Mutating a minibinder against a WGR domain protein

The starting design is an 85-residue helical minibinder: SEKQELFAKLVEEVDKKFAKNGSVSSLEDGLDKAKKKNSETPELLAFAIYQVLYNKGLFKPSYSAESIEEIEKVIEKAEEKQKES

Its target is a WGR domain protein from Porphyromonadaceae, possibly a single domain of it: MIRVMRLADDKSDKFWRIETLGPDFVINWGKTGTSGRYELKACQDEDSCQRQVDELIRVKIKKGYSDLTSFCPQGQYYYDDDTFGLHPLTSHPVFRKYFTDDFYYSSVTESAPFGSDEGIDALWELSDLLRRRPHAELADFPQSLLMKLYQLPYFPPHDETLDELRELEGKECLGQPMLHVLRRTDRVIIASALAHIKITGELDSQLHELALRAIARLSKLTELGLPVRLTSDTLRAITEDLSRYDHEVIRAKQA

Co-folded model of the target and the binder:
């Protein structure tokens, strides 16, 4: 269930949103027209969740809040809270619809796109950027993150063949194996693309192209025996989900 | 790591030098001097030059630029592009 309410007077205009998923609920609140703040709670079960939600709604109604029927869930940005981890209730509705596997909501499983240090760093850094600059250009975001957090040169994927990547075996960059630098780069790119959708429901077209190339390069690194930790099944699932999202959301809008 | 920190500092220094005089050939001269000294930093300087030239849009790599030799090719292309303007 979802309930969105507003309290407006001559001095303030604020919204309050509550939404449930099973035994969990989220509260989102702030100045009307902003992303606001989030609080997520896991209840013991669905019944206790609904009772607590009903009481919170009653309190807000008594304070003078009324239903906000013009709320557009797809027009809002969504942000995870690091005290609760990643959750569908703190994700954009488009992301929830097309990216349903449990691994998308893990910040600790190394085989998940947001479960590596690179993946979760990308999500938090993009979240911070978009809160400050909601319309920022994102094509250079992976490059900027690699410099800011890891002080690494940027080697974007450009459809390297398996043989070209094999020639890099034994070569180093800044005292690290070059193939490990490429692995980190590709994980940052993949997580950045998924984070863009998770926050906004949109995907920058250049970041989308980079993500597809990064998945392909990461798959080739796995064939060379590099411990990529994202499994072939996970990479295939991400590719299939991105394809369905692109076809049904992006290309459908153009039709 | 020590190399990553030095790389980041070299990127800042190379960026400032390039912004001040705009000369790709002066960056090439700096790399040549580092190579002749048999310095421990020629590869780090090469990566820093690569990164600054990439950031300025002076080349689009078709390969990973993991060696001084490949970066010297990048510098040549960037210098030619600069002369065209």
């Amino acid at each position: 269930m979802i309930r969105v309410m507003r309290l407006a007077d001559d001095k303030s205009d604020k919204f309050w949103r509550i939404e449930t998923l099973g035994p969990d609920f989220v509260i989102n609140w702030g100045k009307t027209g902003t992303s606001g703040r989030y609080e997520l709670k896991a209840c013991q079960d669905e019944d206790s969740c609904q009772r607590q939600v009903d009481e919170l709604i009653r309190v807000k109604i008594k304070k003078g809040y009324s239903d906000l029927t013009s709320f557009c869930p797809q027009g809002q940005y969504y942000y995870d809270d690091d005290t609760f981890g990643l959750h569908p209730l703190t994700s954009h509705p488009v992301f929830r619809k097309y990216f349903t596997d449990d691994f998308y909501y893990s910040s600790v499983t190394e085989s998940a796109p947001f479960g590596s240090d690179e993946g979760i760093d990308a999500l938090w850094e993009l979240s911070d950027l978009l809160r400050r600059r909601p319309h920022a250009e994102l094509a250079d975001f992976p490059q900027s993150l690699l410099m800011k957090l890891y002080q690494l040169p940027y080697f974007p994927p450009h459809d390297e063949t398996l043989d070209e990547l094999r020639e890099l075996e034994g070569k180093e960059c800044l005292g690290q194996p070059m193939l490990h630098v490429l692995r980190r780069t590709d994980r940052v790119i993949i997580a950045s693309a998924l984070a863009h959708i998770k926050i906004t429901g949109e995907l920058d077209s250049q970041l989308h192209e980079l993500a597809l190339r990064a998945i392909a390069r990461l798959s080739k690194l796995t064939e060379l025996g590099l411990p990529v930790r994202l499994t072939s099944d996970t990479l295939r699932a991400i590719t299939e989900d991105l394809s369905r999202y692109d076809h049904e959301v992006i290309r459908a809008k153009q039709a | 790591s020590e190399k990553q920190e030095l790389f980041a500092k070299l990127v800042e220094e190379v960026d400032k030098k390039f912004a001040k005089n705009g000369s790709v050939s002066s960056l090439e001269d700096g790399l040549d001097k580092a190579k002749k000294k048999n310095s421990e930093t020629p590869e780090l300087l090469a990566f820093a030059i690569y990164q600054v030239l990439y950031n300025k849009g002076l080349f689009k790599p078709s390969y990973s630029a993991e060696s001084i030799e490949e970066i010297e090719k990048v510098i040549e292309k960037a210098e030619e592009k600069q002369k065209e303007s």

Every structure and outcome here is computed, and nothing has been measured. Of the residues named below, those numbered up to 85 are the binder's, and the rest are the target's.

The binder sits on helices 1 and 3. In helix 1, F7 lies against M147, Q151, L152, P153 and L174, and Q4 hydrogen-bonds to Q176 and the Y150 backbone. In helix 3, F47 covers P153, F155, C173 and L174, while Y50 and Q51 hydrogen-bond to the Y154 backbone.

The first mutant is A8→V/L27→F/E80→A. A8 touches Q151, and the other two make no steady target contact. As a result of these mutations, predicted affinity decreases sharply. No reliable pose emerges, so the cause cannot be located.

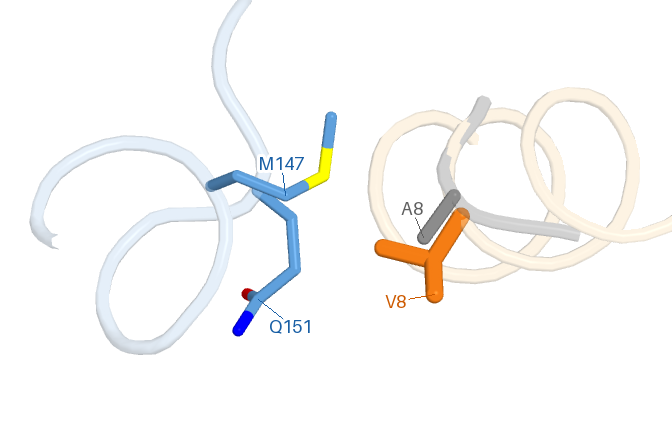
A8→V near M147 and Q151, with the old side chain in gray, the new one in orange and target residues in blue. Each close-up shows one of several predicted models, with close polar atoms joined by dashes; only those that persist from model to model count as bonds in the text.

E28→K/L44→I/F47→L changes a residue off the interface, a contact with L174 and the broad F47 contact. Upon mutation, the modelled complex forms more readily. I44 and L47 both rest on L174, Q4 now reaches it too, and K28 stays clear of the target. A smaller side chain at 47 may let the helices settle better, though no mutation is isolated. All three carry forward into the best design so far.

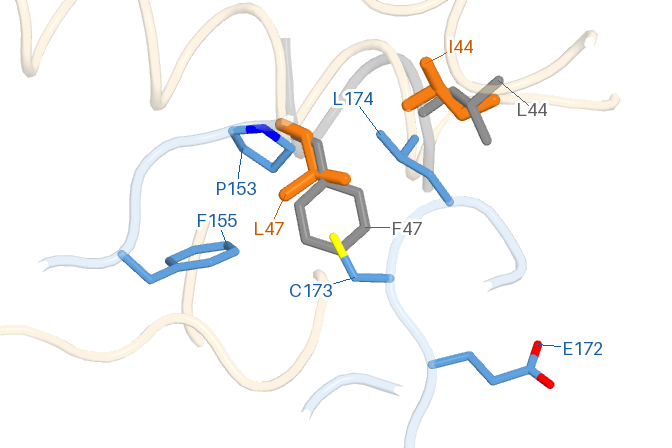
F47→L and L44→I beside P153, F155, C173 and L174.

Q4→Y/A8→H/Q51→I replaces both hydrogen-bonding glutamines and the alanine on Q151. The short version: much worse predicted binding. The model finds no dependable pose. Isoleucine has no side-chain group to bond with the Y154 backbone, and the two rings may crowd helix 1.

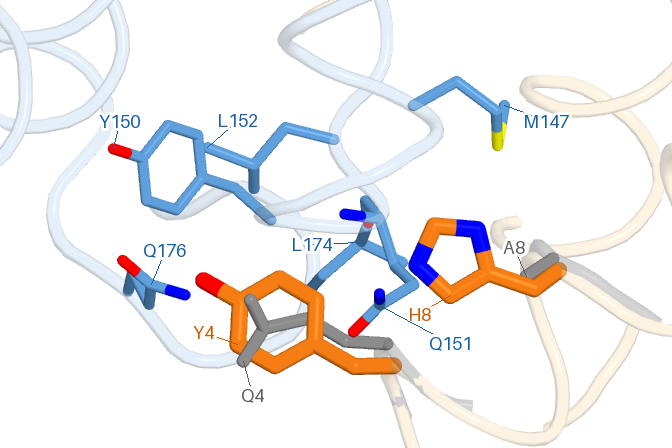
Q4→Y and A8→H overlaid on the earlier pose, near Y150, Q151 and Q176.

S1→D/Q4→M/Q51→R alters S1, which grazes L174, and the same two glutamines. What this mutant does to predicted binding, relative to the best design so far, is reduce it greatly. Its placement is again uncertain. Methionine lacks the amide of Q4, and arginine may be too long for the backbone bond of Q51.

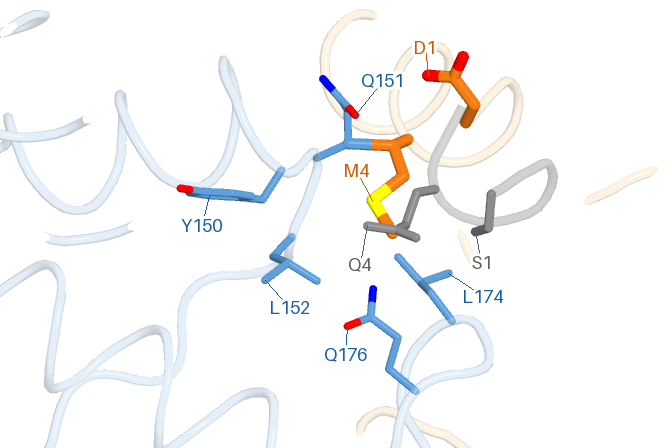
Q4→M and S1→D near Y150, L174 and Q176.

In L47→Q/Y54→F/A65→R, the old residues touch L174, Y154 with P156, and F155, respectively. As a result of the mutations, computed affinity falls steeply. Q47 leaves the target and F54 keeps only Y154. R65 lies on P153 and F155 and bonds to the Y154 backbone, while Y50 loses that bond and its F155 contact. The arginine may be displacing the tyrosine, and a polar residue at 47 seems ill suited to a hydrophobic patch.

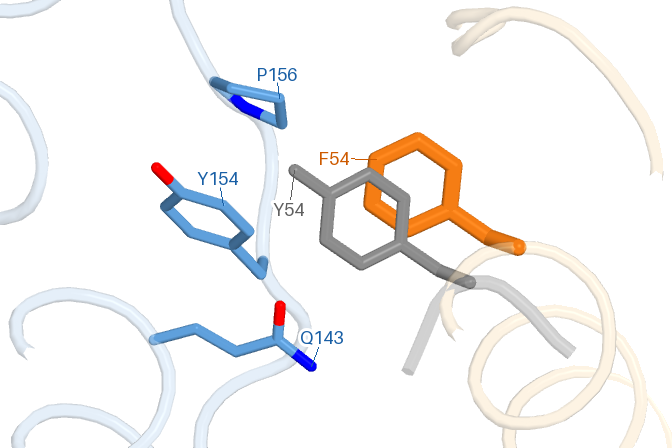
Y54→F beside Q143, Y154 and P156.

Q4→L/L47→A/Y54→W changes the glutamine bonded to Y150 and Q176, the leucine on L174 and the tyrosine on Y154 and P156. Upon these mutations, the complex is predicted to form far less readily. There is no trustworthy pose to inspect, but a lost amide, a cavity at 47 and extra bulk at 54 could each contribute.

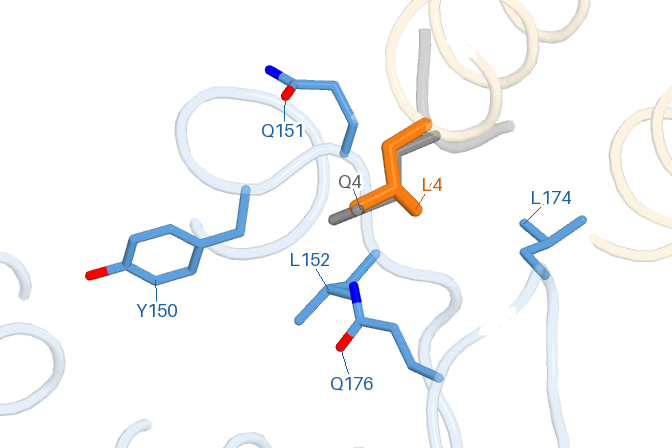
Q4→L near Y150, Q151 and Q176.

K3→A/Y50→I/A65→G shortens K3, on L174, and two residues on F155, of which Y50 also bonds to Y154. In short, binding is expected to be much worse. A3 still touches L174, but I50 and G65 lose the target. Y63 moves onto F155, and E66 leaves L168. Losing the ring and hydroxyl of Y50 is a plausible cause.

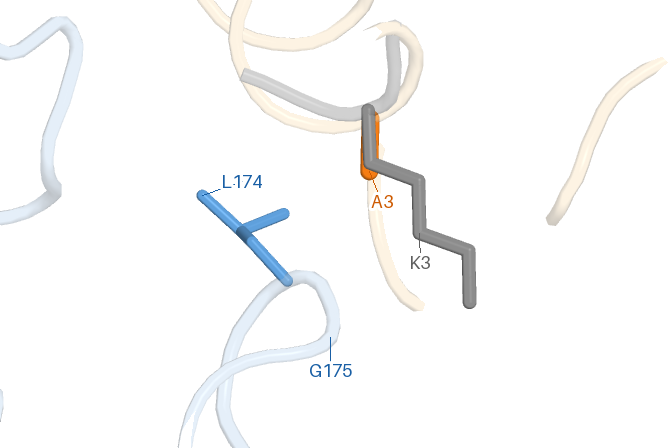
K3→A beside L174 and G175.

I44→L/Y54→V/E66→D acts on the contacts with L174, Y154 with P156, and L168. Its predicted effect on binding is to reduce it. L44 only brushes L174, V54 makes no steady contact, and D66 forms a salt bridge with K171. Q51 gains P153 and Y63 gains F155 and H158, but K3 leaves L174, Q4 leaves L152 and Y50 loses its backbone bond. The new charge pair apparently cannot offset these losses.

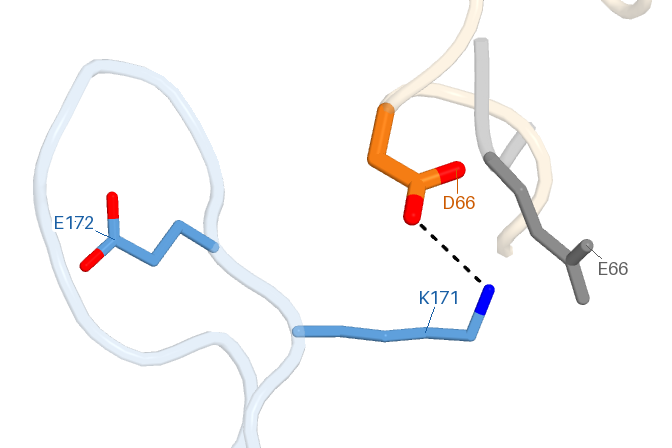
E66→D near K171 and E172, with the old binder overlaid on the new pose.

In S1→Y/L47→M/S64→H, the serines barely reach L174 and H158, and L47 rests on L174. As a result of the mutations, expected affinity drops sharply. Y1 is off the target, M47 spreads over P153, C173 and L174, and H64 meets H158. The added packing coincides with another loss of the Y50 backbone bond, which may matter more.

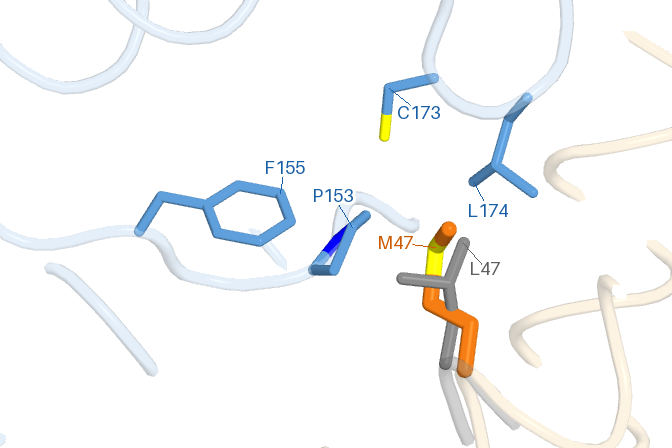
L47→M beside P153, C173 and L174.

K3→E/L47→M/Y50→H changes two contacts with L174 and the tyrosine on Y154 and F155. Upon mutation, the modelled complex forms much less readily. E3 and M47 keep L174, E3 adds a bond to the G175 backbone, and Y63 gains H158. However, H50 loses the target and Y54 leaves P156. Histidine, like isoleucine, is probably too short to stand in for Y50.

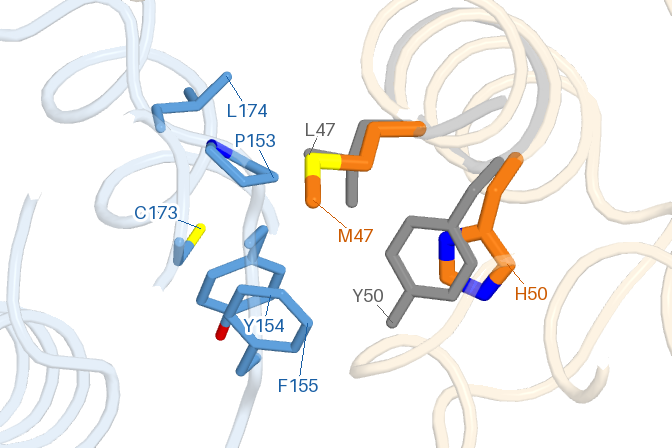
L47→M and Y50→H near Y154, F155 and L174.

Q4→V/N55→Y/P61→V replaces the doubly bonded glutamine and two light contacts, N55 with Q143 and P61 with P156 and H158. The short version: binding is predicted to be far weaker. Y55 lies on D140 and Q143, and V61 on F155, P156 and H158. V4 touches Q151 and L174 but makes neither hydrogen bond. Every Q4 replacement so far fares badly, which suggests a need for its amide, though each comes with other mutations.

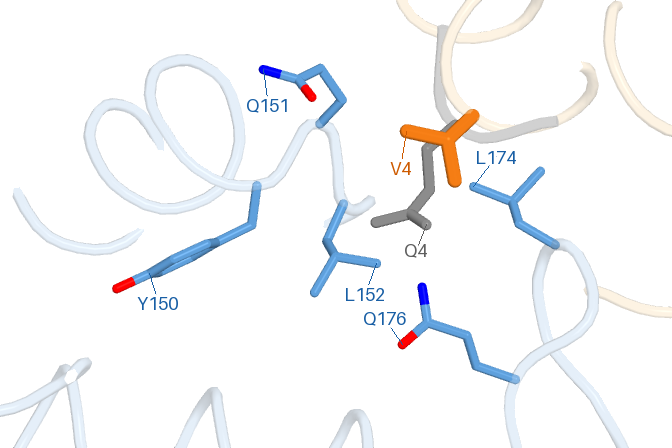
Q4→V near Y150, Q151, L174 and Q176.

K3→R/Q51→K/N55→S alters the residues on L174, the Y154 backbone and Q143. What it does to computed binding is weaken it greatly. R3 keeps L174, S55 bonds to Q143 and Y63 bonds to E160. K51 rests on M147 without the backbone bond, while Y50 leaves F155 and Y54 leaves P156. Q51 may help hold helix 3 against this loop.

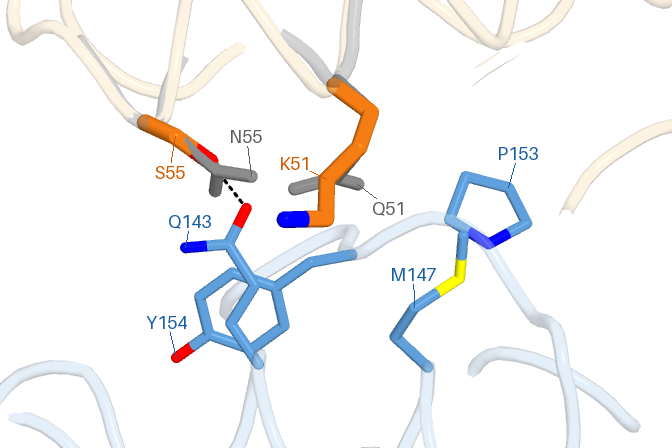
Q51→K and N55→S near Q143, M147 and Y154.

In V11→I/P61→G/A65→N, V11 touches M147, P61 grazes P156 and H158, and A65 touches F155. As a result of the mutations, predicted affinity decreases. I11 keeps M147, G61 loses contact, N65 shifts to L168 and Y54 leaves P156. Exchanging rigid proline for glycine may loosen the binder's loop.

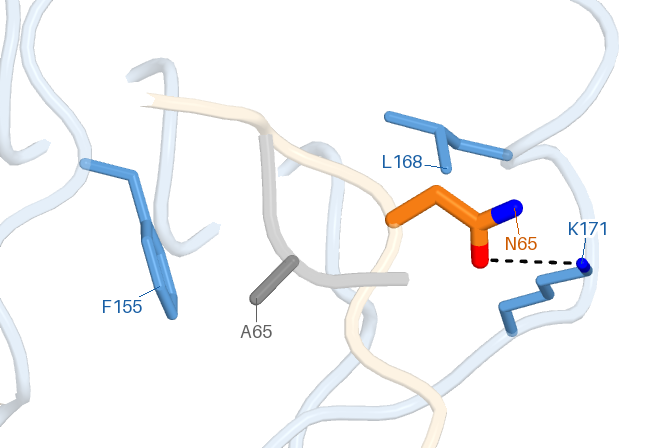
A65→N near F155, L168 and K171.

F7→W/A8→K/I44→V changes the central phenylalanine of helix 1 and the contacts with Q151 and L174. Upon these mutations, the complex is expected to form less readily. All three keep their partners, S1 gains a bond to the L174 backbone and Q4 leaves L152. The contacts offer no clear explanation.

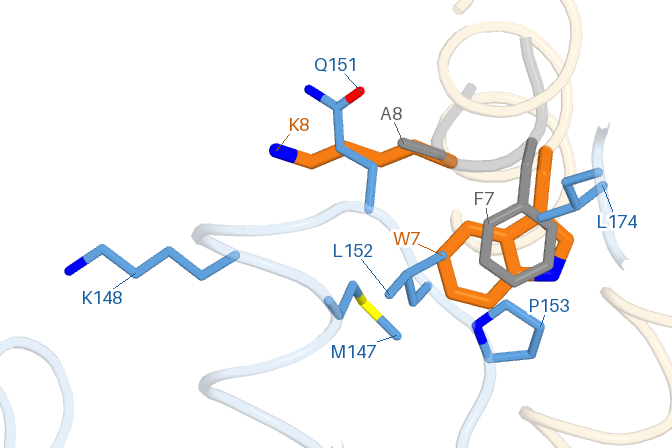
F7→W and A8→K near M147, Q151, P153 and L174.

In L45→M/E66→Q/E70→G, only E66 has a steady contact, with L168. Put briefly, predicted binding is better. M45 and G70 stay off the target, and Q66 lightly touches F155, E172, C173 and M178. P61 settles on H158, and Y63 on F155 and H158. Removing two negative charges may help the loop approach a surface bearing E160 and E172. All three mutations are kept.

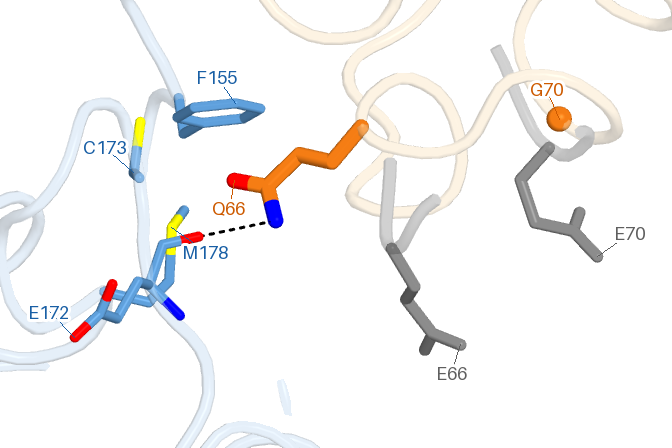
E66→Q and E70→G near F155, E172 and M178, with the old binder overlaid on the new pose.

A8→V/V14→A/Q66→L changes the alanine on Q151, a valine off the interface and the lightly engaged Q66. What it does to predicted binding, relative to the best design so far, is improve it. V8 keeps Q151, A14 stays clear, L66 packs against M178 and L47 gains C173. Leucine plausibly suits this hydrophobic spot. Q4 gives up L152 and its Q176 bond, so that bond appears dispensable. A8→V was also in the first mutant, so it is evidently not harmful in every setting. These three carry forward.

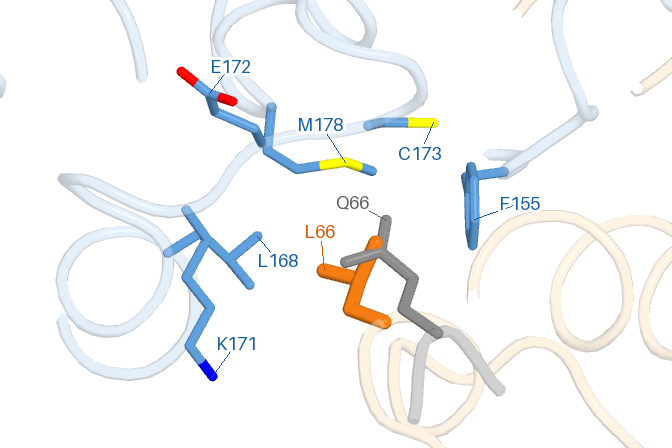
Q66→L near F155, C173 and M178.

V8→A/L47→F/G70→E restores three starting residues, where V8 touches Q151, L47 touches C173 and L174, and G70 is off the target. As a result, modelled affinity decreases sharply. A8 keeps Q151, F47 adds P153 and F155, and Q4 regains L152 and Q176 while leaving Q151. Y63 loses F155 and a hydrogen bond to E160. The ring at 47 may compete with Y63 for F155, though the restored charge at 70 could also contribute.

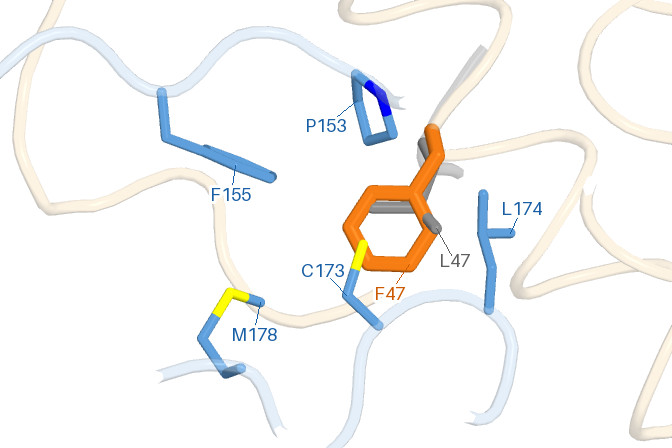
L47→F beside P153, F155, C173 and L174.

E5→K/K17→N/S26→A changes three residues with no steady target contact. Upon mutation, the complex is predicted to form about as readily. The replacements also stay off the target, which probably explains the result, and they are not kept.

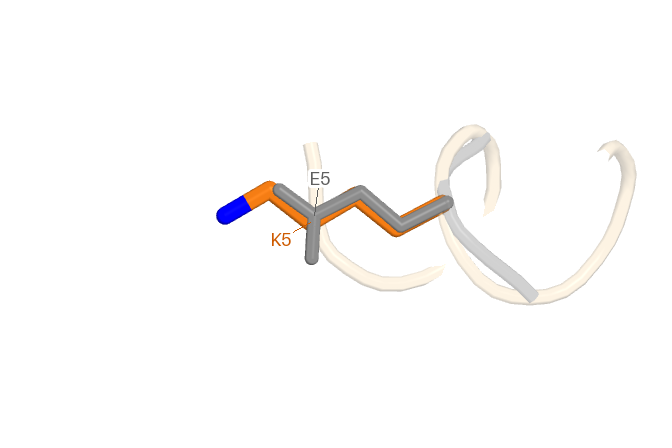
E5→K, with no target residue close enough to draw.

The best design overall carries A8→V/V14→A/E28→K/L44→I/L45→M/F47→L/E66→L/E70→G. It has a confidently modelled interface and is predicted to bind far better than the start: SEKQELFVKLVEEADKKFAKNGSVSSLKDGLDKAKKKNSETPEIMALAIYQVLYNKGLFKPSYSALSIEGIEKVIEKAEEKQKES

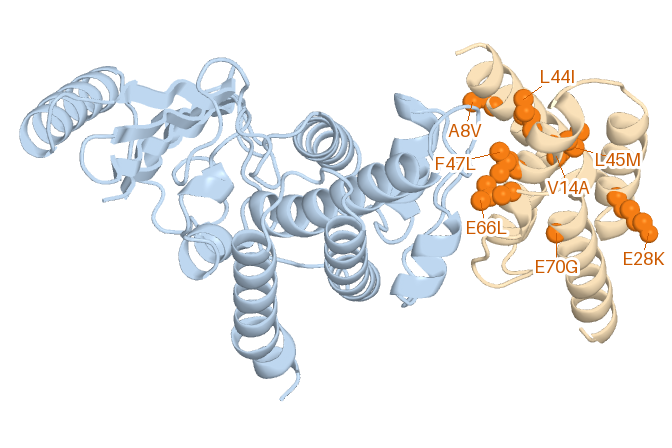
The final complex, with the target in pale blue, the binder in pale orange and side chains that differ from the start as orange spheres.

Since mutations always come in groups, preferences at single positions remain inferences. The predictions favor hydrophobic cover from M147 to L174, with phenylalanine at binder position 7, valines at 8 and 11, and aliphatic I44 and L47. They favor Q4, Y50 and Q51 for hydrogen bonds to the target's backbone at Y150 and Y154, with Y54 lying over Y154 and P156. In the binder's loop, they favor P61, an uncharged hydrophobic residue at 66 against M178, and room for Y63, which packs among F155, H158, L168, M178 and L182 and bonds to E160 and R217. They disfavor a polar, very small or aromatic residue at 47, acidic residues at 66 and 70, and extra packing gained at the expense of the backbone hydrogen bonds.